# Designing a minibinder for an Archangium IPT/TIG domain-containing protein

The target is an IPT/TIG domain-containing protein from unclassified Archangium.

Target sequence: MLIHLLSDYIKDPKVRKQFSDKPEATLEKYGLPREFVKLLQSGNKDVVVKRITDELNFHAQSSSQKETTQRVLFWGGADITVTSISPDEGKVNTPVDVTISGANFPTDAQVVLQRPGTSIEAKSVKFVSATKLQATVQVAQAGTYDVVVKDPSTGTFGTLVQGFTATANTKKSATQKSKA

Starting binder: SEYAVFLYKNYLYIWGVEKDENGKPRQVVLYIPLKKGIIKSGDYIVEFDGKRYRARVKYDPKRNMVRVEVERLPN

Structure prediction before any mutation:
């Protein structure tokens, strides 16, 4: 298991030397595929996080105790920033096509609209660039939502606090200022 | 830098790769002991293999997510 290799790597200079000298053999000793050497040497954090997460989830299934002390809750990388959403409003139960601007958006970005007790994933997300997403959003409850862009591989996220407002659809045709 | 972070046995582990003095990839693994298993945002000074690092930890309790920035310090 990778987690056992990392634990020993911290504690034991001999393990550090063995891995430096014979990385494939060291991985095999810990039950890891030989091709994992390239991933570890490249510094690909997403693969390491996924591997550790899978290992600890597997052990959590076989042991109901210590779940809180063995869960993996992480990612590495630059902060995802969400700066704006346009349009920033829409009607409940109505799909709205939005453009989301920010920084460090992953190619597999997930978009979530959040408020207390409610978390709604976008119906679709299209990656345009590291600074721009296109998404279709639809929510059932009126209110103001946080706009969250998340990297599903790493759990990295950014939030535009109260960035999208959904209003009730009280009638079929809007009357601007007219009244009886 | 880009570092992986995970929770294991009351430690927050931080994993990354740096280059040694010969330019060869070298694994860097840091750990931060957690009090009662609680992740606290803040700056941590940790040592690994005779070197000092600053790990800036930011924990988002709403998402139960952690991000870390790591800087190698002078000896």
């Amino acid at each position: 298991m990778l987690i056992h290799l990392l634990s020993d790597y911290i504690k034991d200079p001999k393990v550090r030397k063995q891995f430096s000298d014979k990385p494939e053999a060291t991985l095999e000793k810990y039950g890891l595929p030989r091709e994992f050497v390239k991933l570890l040497q490249s510094g690909n954090k997403d693969v390491v996080v996924k591997r550790i997460t899978d290992e600890l989830n597997f052990h959590a299934q076989s042991s109901s105790q210590k779940e809180t002390t063995q869960r993996v809750l992480f990612w590495g990388g630059a902060d995802i920033t969400v700066t704006s959403i346009s349009p920033d409003e829409g009607k409940v139960n109505t799909p709205v096509d939005v453009t989301i601007s920010g920084a460090n958006f992953p190619t597999d970005a997930q978009v979530v609209l959040q408020r207390p007790g409610t978390s709604i994933e976008a119906k679709s997300v299209k990656f345009v660039s590291a600074t721009k997403l296109q998404a279709t959003v639809q929510v059932a409850q009126a209110g103001t939502y946080d706009v969250v862009v998340k990297d599903p591989s790493t759990g990295t996220f950014g939030t535009l606090v109260q960035g999208f407002t959904a209003t009730a659809n009280t009638k079929k045709s809007a009357t601007q200022k007219s009244k009886a | 830098s880009e570092y992986a972070v995970f929770l294991y046995k009351n430690y927050l582990y931080i994993w990354g790769v740096e280059k040694d003095e010969n330019g060869k990839p070298r694994q860097v693994v840091l750990y931060i002991p957690l009090k009662k298993g609680i992740i606290k945002s803040g700056d941590y000074i940790v040592e690994f293999d005779g070197k000092r690092y600053r790990a800036r930890v930011k924990y988002d309790p709403k998402r139960n997510m952690v991000r870390v920035e790591v800087e190698r310090l002078p000896n």

All structures here are modeled, so every effect on binding is a prediction, not a measurement.

## Around the target's Q70–D79 loop

Problem: Is predicted binding enhanced by the L7R variant?

Solution: No, it is essentially unaltered. In the binder's first strand, L7 only grazes the target, around L73. Arginine hydrogen-bonds to target Q70, but binder R67 loses its salt bridge to target D79, perhaps offsetting the gain. The starting design remains the reference, the best design so far.

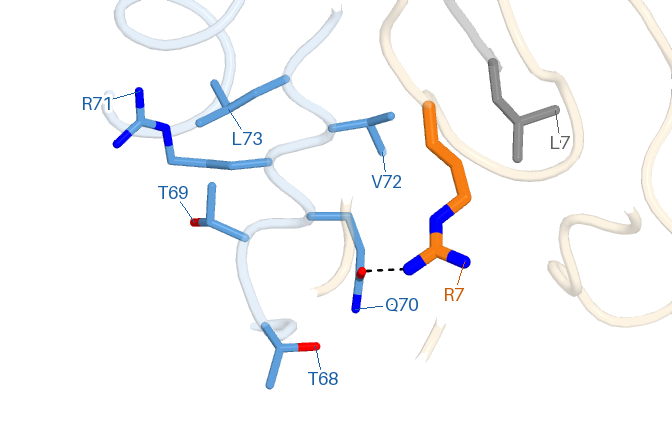
L7R beside target T68 to L73, with the old side chain gray, the new one orange and target residues blue. Dashes in these pictures mark polar contacts in a single prediction; the text counts only contacts that most of the models share.

Problem: Are E2D, F48Y, R67L and V68T together bad news for binding?

Solution: Yes, predicted binding suffers, and the variant has no reliable placement. In the reference, binder E2 meets target K45, F48 lies against Y9 and R16, R67 pairs with D79, and V68 skims F74. Leucine cannot form that salt bridge, but no single change can be blamed.

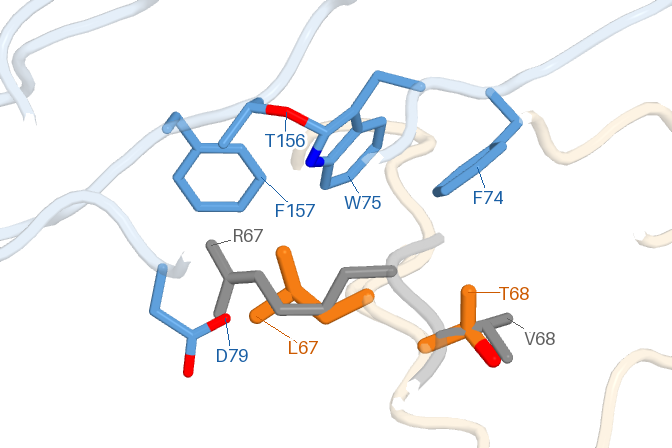
R67L and V68T laid onto the earlier pose, near target F74, W75 and D79.

Problem: In which direction does M65F push binding?

Solution: Nowhere; the prediction stays put. In the binder's sixth strand, methionine touches target W75 and G155, while phenylalanine touches T156. This looks like an even trade, and the reference stands.

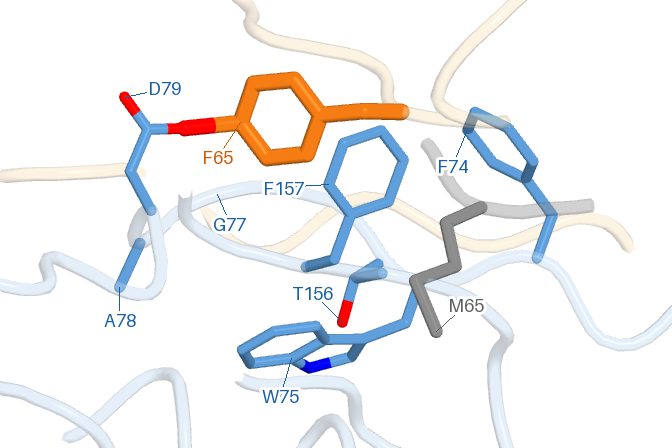
M65F near target W75, T156 and F157.

Problem: Does L7W make this a better or a worse binder?

Solution: Neither; predicted binding stays comparable. Tryptophan reaches target V72 and F74 more firmly than leucine, but the binder shifts and its R67 leaves target W75. The added bulk seems only to rearrange contacts.

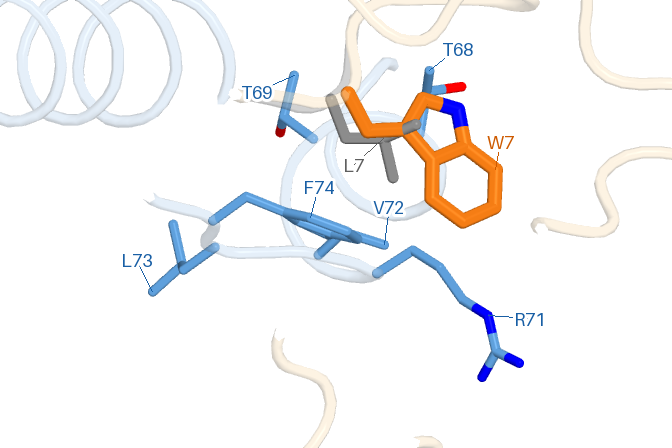
L7W beside target V72, L73 and F74.

Problem: Should we worry that L7V might wreck binding?

Solution: No, it is predicted to leave binding alone. Valine replaces leucine's glancing contacts by resting on target V72, with a hydrogen bond between their backbones. Position 7 appears tolerant of very different side chains, and the reference keeps leucine.

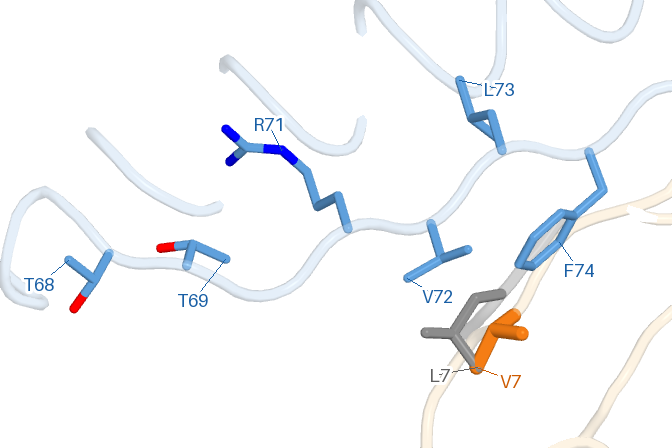
L7V beside target V72, L73 and F74.

## The binder's third and sixth strands

Problem: Do Y3L, P25Q, V29M and D49Y together strengthen or weaken the complex?

Solution: They are predicted to weaken it, and no dependable binding arrangement emerges. In the reference, binder Y3 shares a backbone hydrogen bond with target G76, P25 touches Q41, V29 sits among L6, Y9 and I10, and D49 pairs with R16. Methionine may crowd its site and tyrosine lacks aspartate's charge, but these effects cannot be separated.

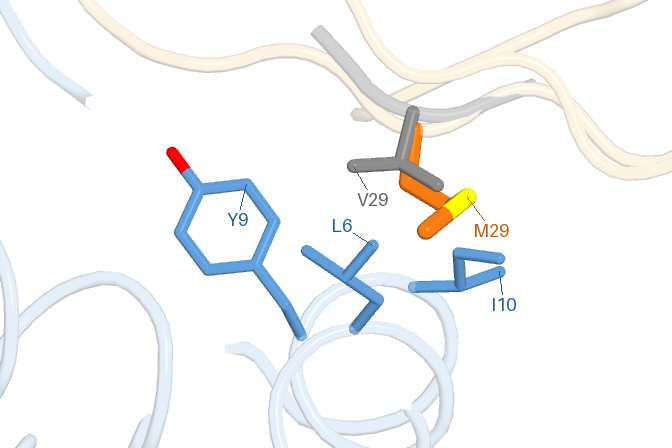
V29M laid onto the earlier pose, near target L6, Y9 and I10.

Problem: Is predicted binding enhanced by V66A?

Solution: Yes, and this variant becomes the reference. Both valine and alanine merely brush target L73, F74 and W75 from the sixth strand, and binder R67 loses its salt bridge to D79. The contacts do not explain the gain.

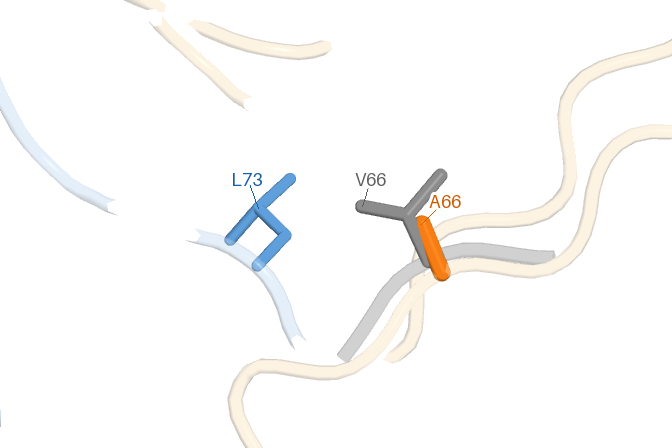
V66A near target L73, with the old binder laid onto the new pose.

## The target's helical face

Problem: Is Y13R bad news for binding?

Solution: Yes, predicted binding suffers badly, so tyrosine stays. Y13, in the binder's second strand, rests against target I10, whereas the arginine variant cannot be placed reliably. A flexible, charged side chain is probably a poor substitute for a ring on this hydrophobic surface.

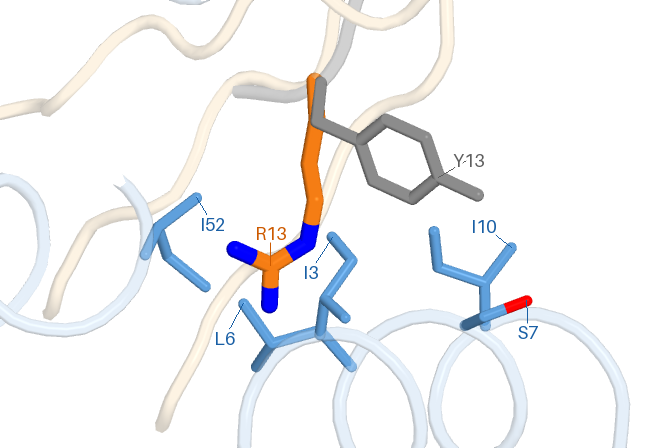
Y13R laid onto the earlier pose, near target I3, L6 and I10.

Problem: In which direction does Q27F push binding?

Solution: Upward, in the model, giving a new reference. From the third strand, glutamine touches target Y9, F19 and L40 and hydrogen-bonds to the L40 backbone. Phenylalanine gives up that bond but keeps those neighbors, adds L6 and has a backbone hydrogen bond with Y9. Binder A4 also gains contact with target V48. Filling this hydrophobic pocket seems worth more than the lost bond.

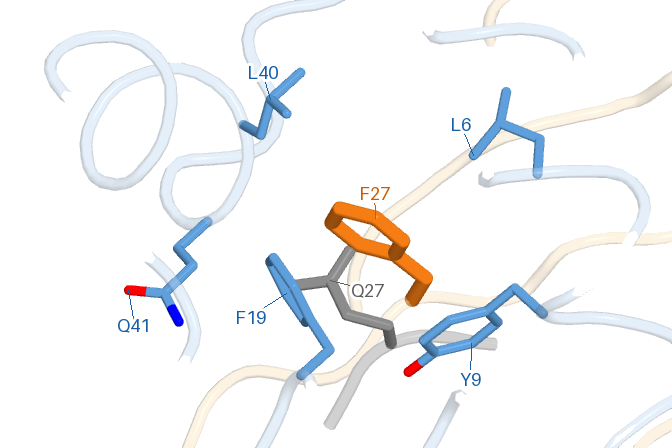
Q27F among target L6, Y9, F19 and L40.

Problem: Does W15F make this a better or a worse binder?

Solution: A far worse one by prediction, with no trustworthy placement. From the second strand, tryptophan spans target L6, L40, G43, N44, K45 and V48. Phenylalanine is also aromatic, but its smaller ring probably cannot cover that stretch.

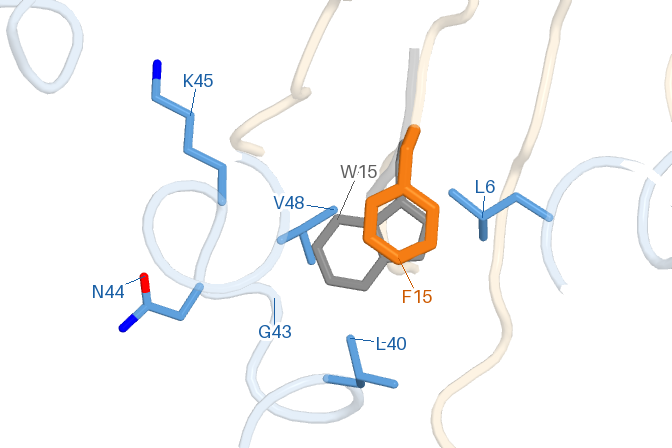
W15F among target L6, L40, G43, N44, K45 and V48.

Problem: Should we worry about W15A?

Solution: Yes, binding is predicted to worsen, so tryptophan stays. Alanine retains only faint contact with target L6 and V48. The binder shifts, bringing its V17 onto target L40 and V48 while its F6 leaves L6. Both replacements suggest that the site needs tryptophan's breadth, though size does not explain why alanine costs less than phenylalanine.

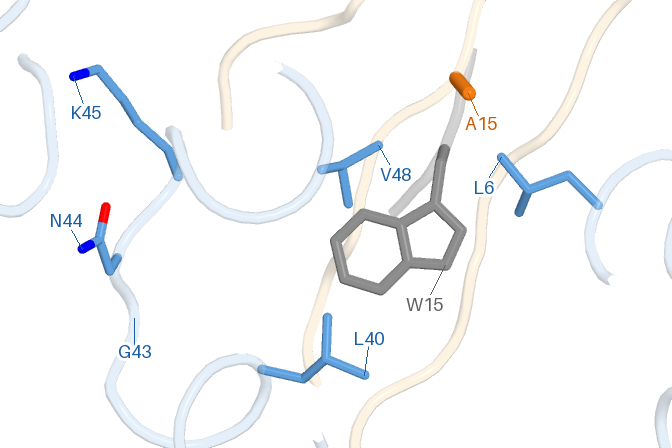
W15A among target L6, L40, K45 and V48.

Problem: Does Y31Q strengthen or weaken the complex?

Solution: It is predicted to strengthen it, and the change joins the reference. Both side chains reach target I10 from the third strand, so a ring appears unnecessary here. Binder Y59 gains contact with target L73, but the contacts offer no clear cause for the improvement.

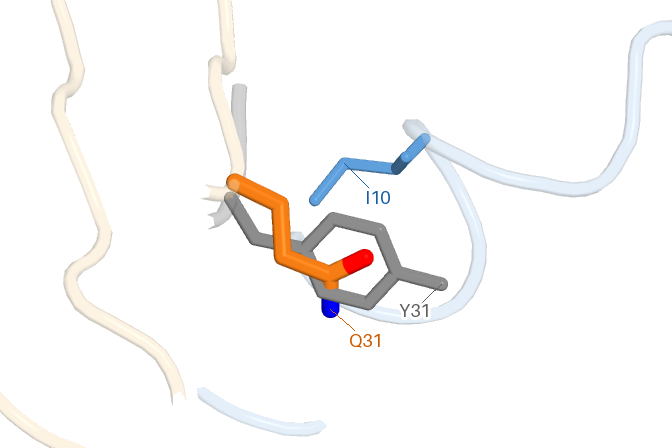
Y31Q beside target I10.

## The binder's first strand and other contact sites

Problem: Is predicted binding enhanced by combining L7R, K9W, Q31R and V68P?

Solution: Yes, and all four enter the reference. Binder position 7 moves from target L73 to V72. Loop residue K9 has no consistent partner, while tryptophan there grazes target Q65. R31 keeps glutamine's contact with I10 and adds a hydrogen bond to target S7, and position 68 stays peripheral, near G77.

The binder shifts, bringing its V5 and A66 onto target F74 and its Y13 onto I3, while a few other contacts lapse. L7R alone was neutral in the starting design, and the credit here belongs to the combination.

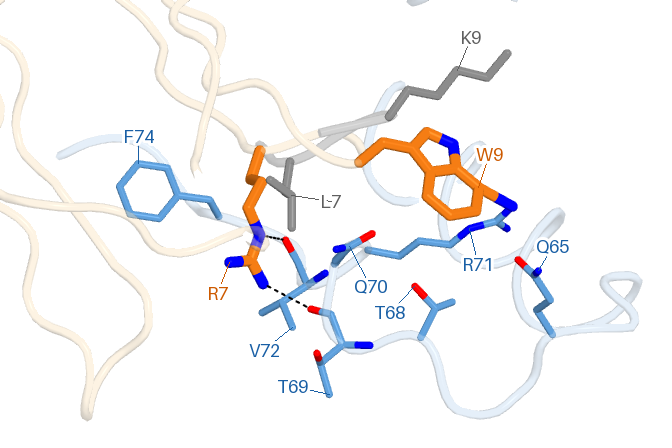
L7R and K9W near target Q65, Q70, V72 and F74.

Problem: Is R26A bad news for binding?

Solution: No, the prediction is neutral and the reference stands. Either side chain only skims target Y9 from the third strand, so arginine probably contributes little. Elsewhere, binder R67 gains target W75, while V5 and A66 lose F74 and W15 loses K45.

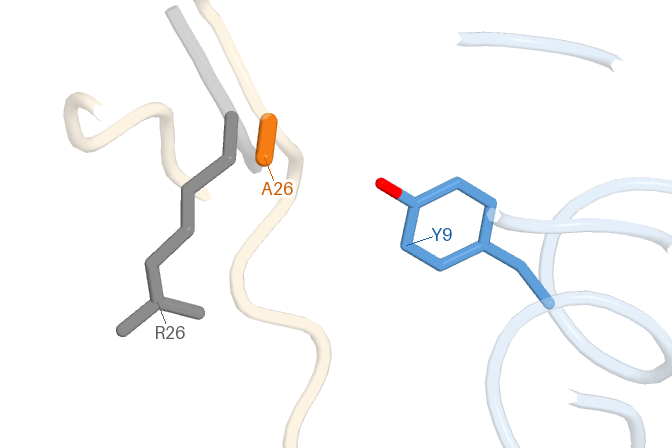
R26A near target Y9.

Problem: In which direction do F6L, R7Y, Y13F and K62L together push binding?

Solution: Sharply downward, in the model. Binder F6 nestles among target I3, L6, V48 and I52, but in the shifted complex leucine meets V72 instead. Position 7 moves from V72 to R71 and L73, position 13 adds S7 and I10 to its I3 contact, and position 62 stays unengaged. Binder E2 and A4 leave target K45, and Y8 leaves L56. Vacating the F6 site is a plausible cause, though it is not tested alone. None of these changes is kept.

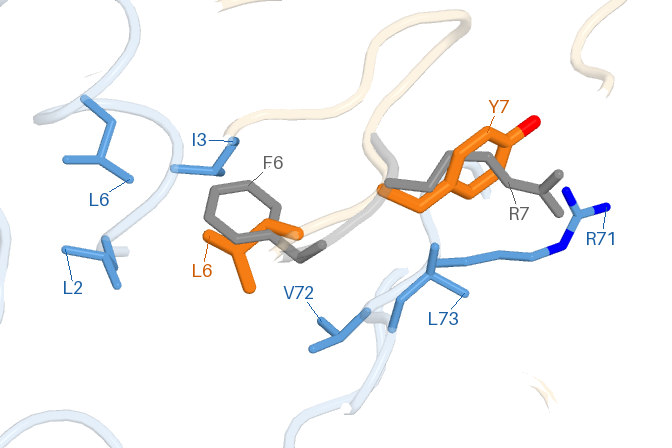
F6L and R7Y near target I3, L6, V72 and L73, with the old binder laid onto the new pose.

Problem: Does Y8T make this a better or a worse binder?

Solution: A far worse one is predicted. From the first strand, tyrosine bridges target I3 and L56, whereas threonine reaches only L56. The binder shifts, its K24 loses a hydrogen bond to the target's S20 backbone, and its A66 leaves F74. The ring's reach probably helps hold the binder in position.

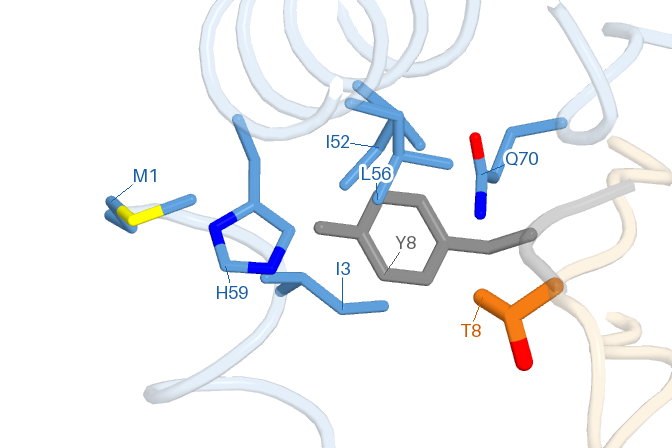
Y8T near target I3, I52 and L56.

## What the target wants

The best design carries L7R, K9W, Q27F, Y31R, V66A and V68P. It has a confidently modeled interface and is predicted to bind far better than the start.

Final binder: SEYAVFRYWNYLYIWGVEKDENGKPRFVVLRIPLKKGIIKSGDYIVEFDGKRYRARVKYDPKRNMARPEVERLPN

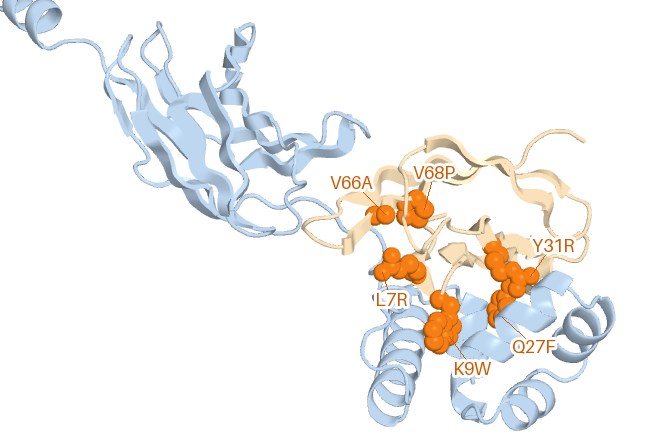
The final complex, with the target pale blue, the binder pale orange and side chains that differ from the start as orange spheres.

The predictions favor large aromatic side chains against the target's hydrophobic helices. That means tryptophan at binder position 15, spanning target L6, L40 and V48; phenylalanine at 27, among L6, Y9, F19 and L40; and tyrosine at 8, bridging I3 and L56, and at 13, beside I3. Binder F6 and V29 also cover this face, though their importance is less certain.

Around that core, the models favor alanine at binder position 66, which joins V5, L12, I39 and Y59 around target F74. Position 31 suits a long polar side chain that still reaches target I10. Binder E2, D49 and R67 form salt bridges with target K45, R16 and D79, although the last appears dispensable. Positions 7, 26 and 65 tolerate the single changes tried.

Above all, the predictions argue against shrinking binder W15 or Y8, or replacing the Y13 ring with arginine.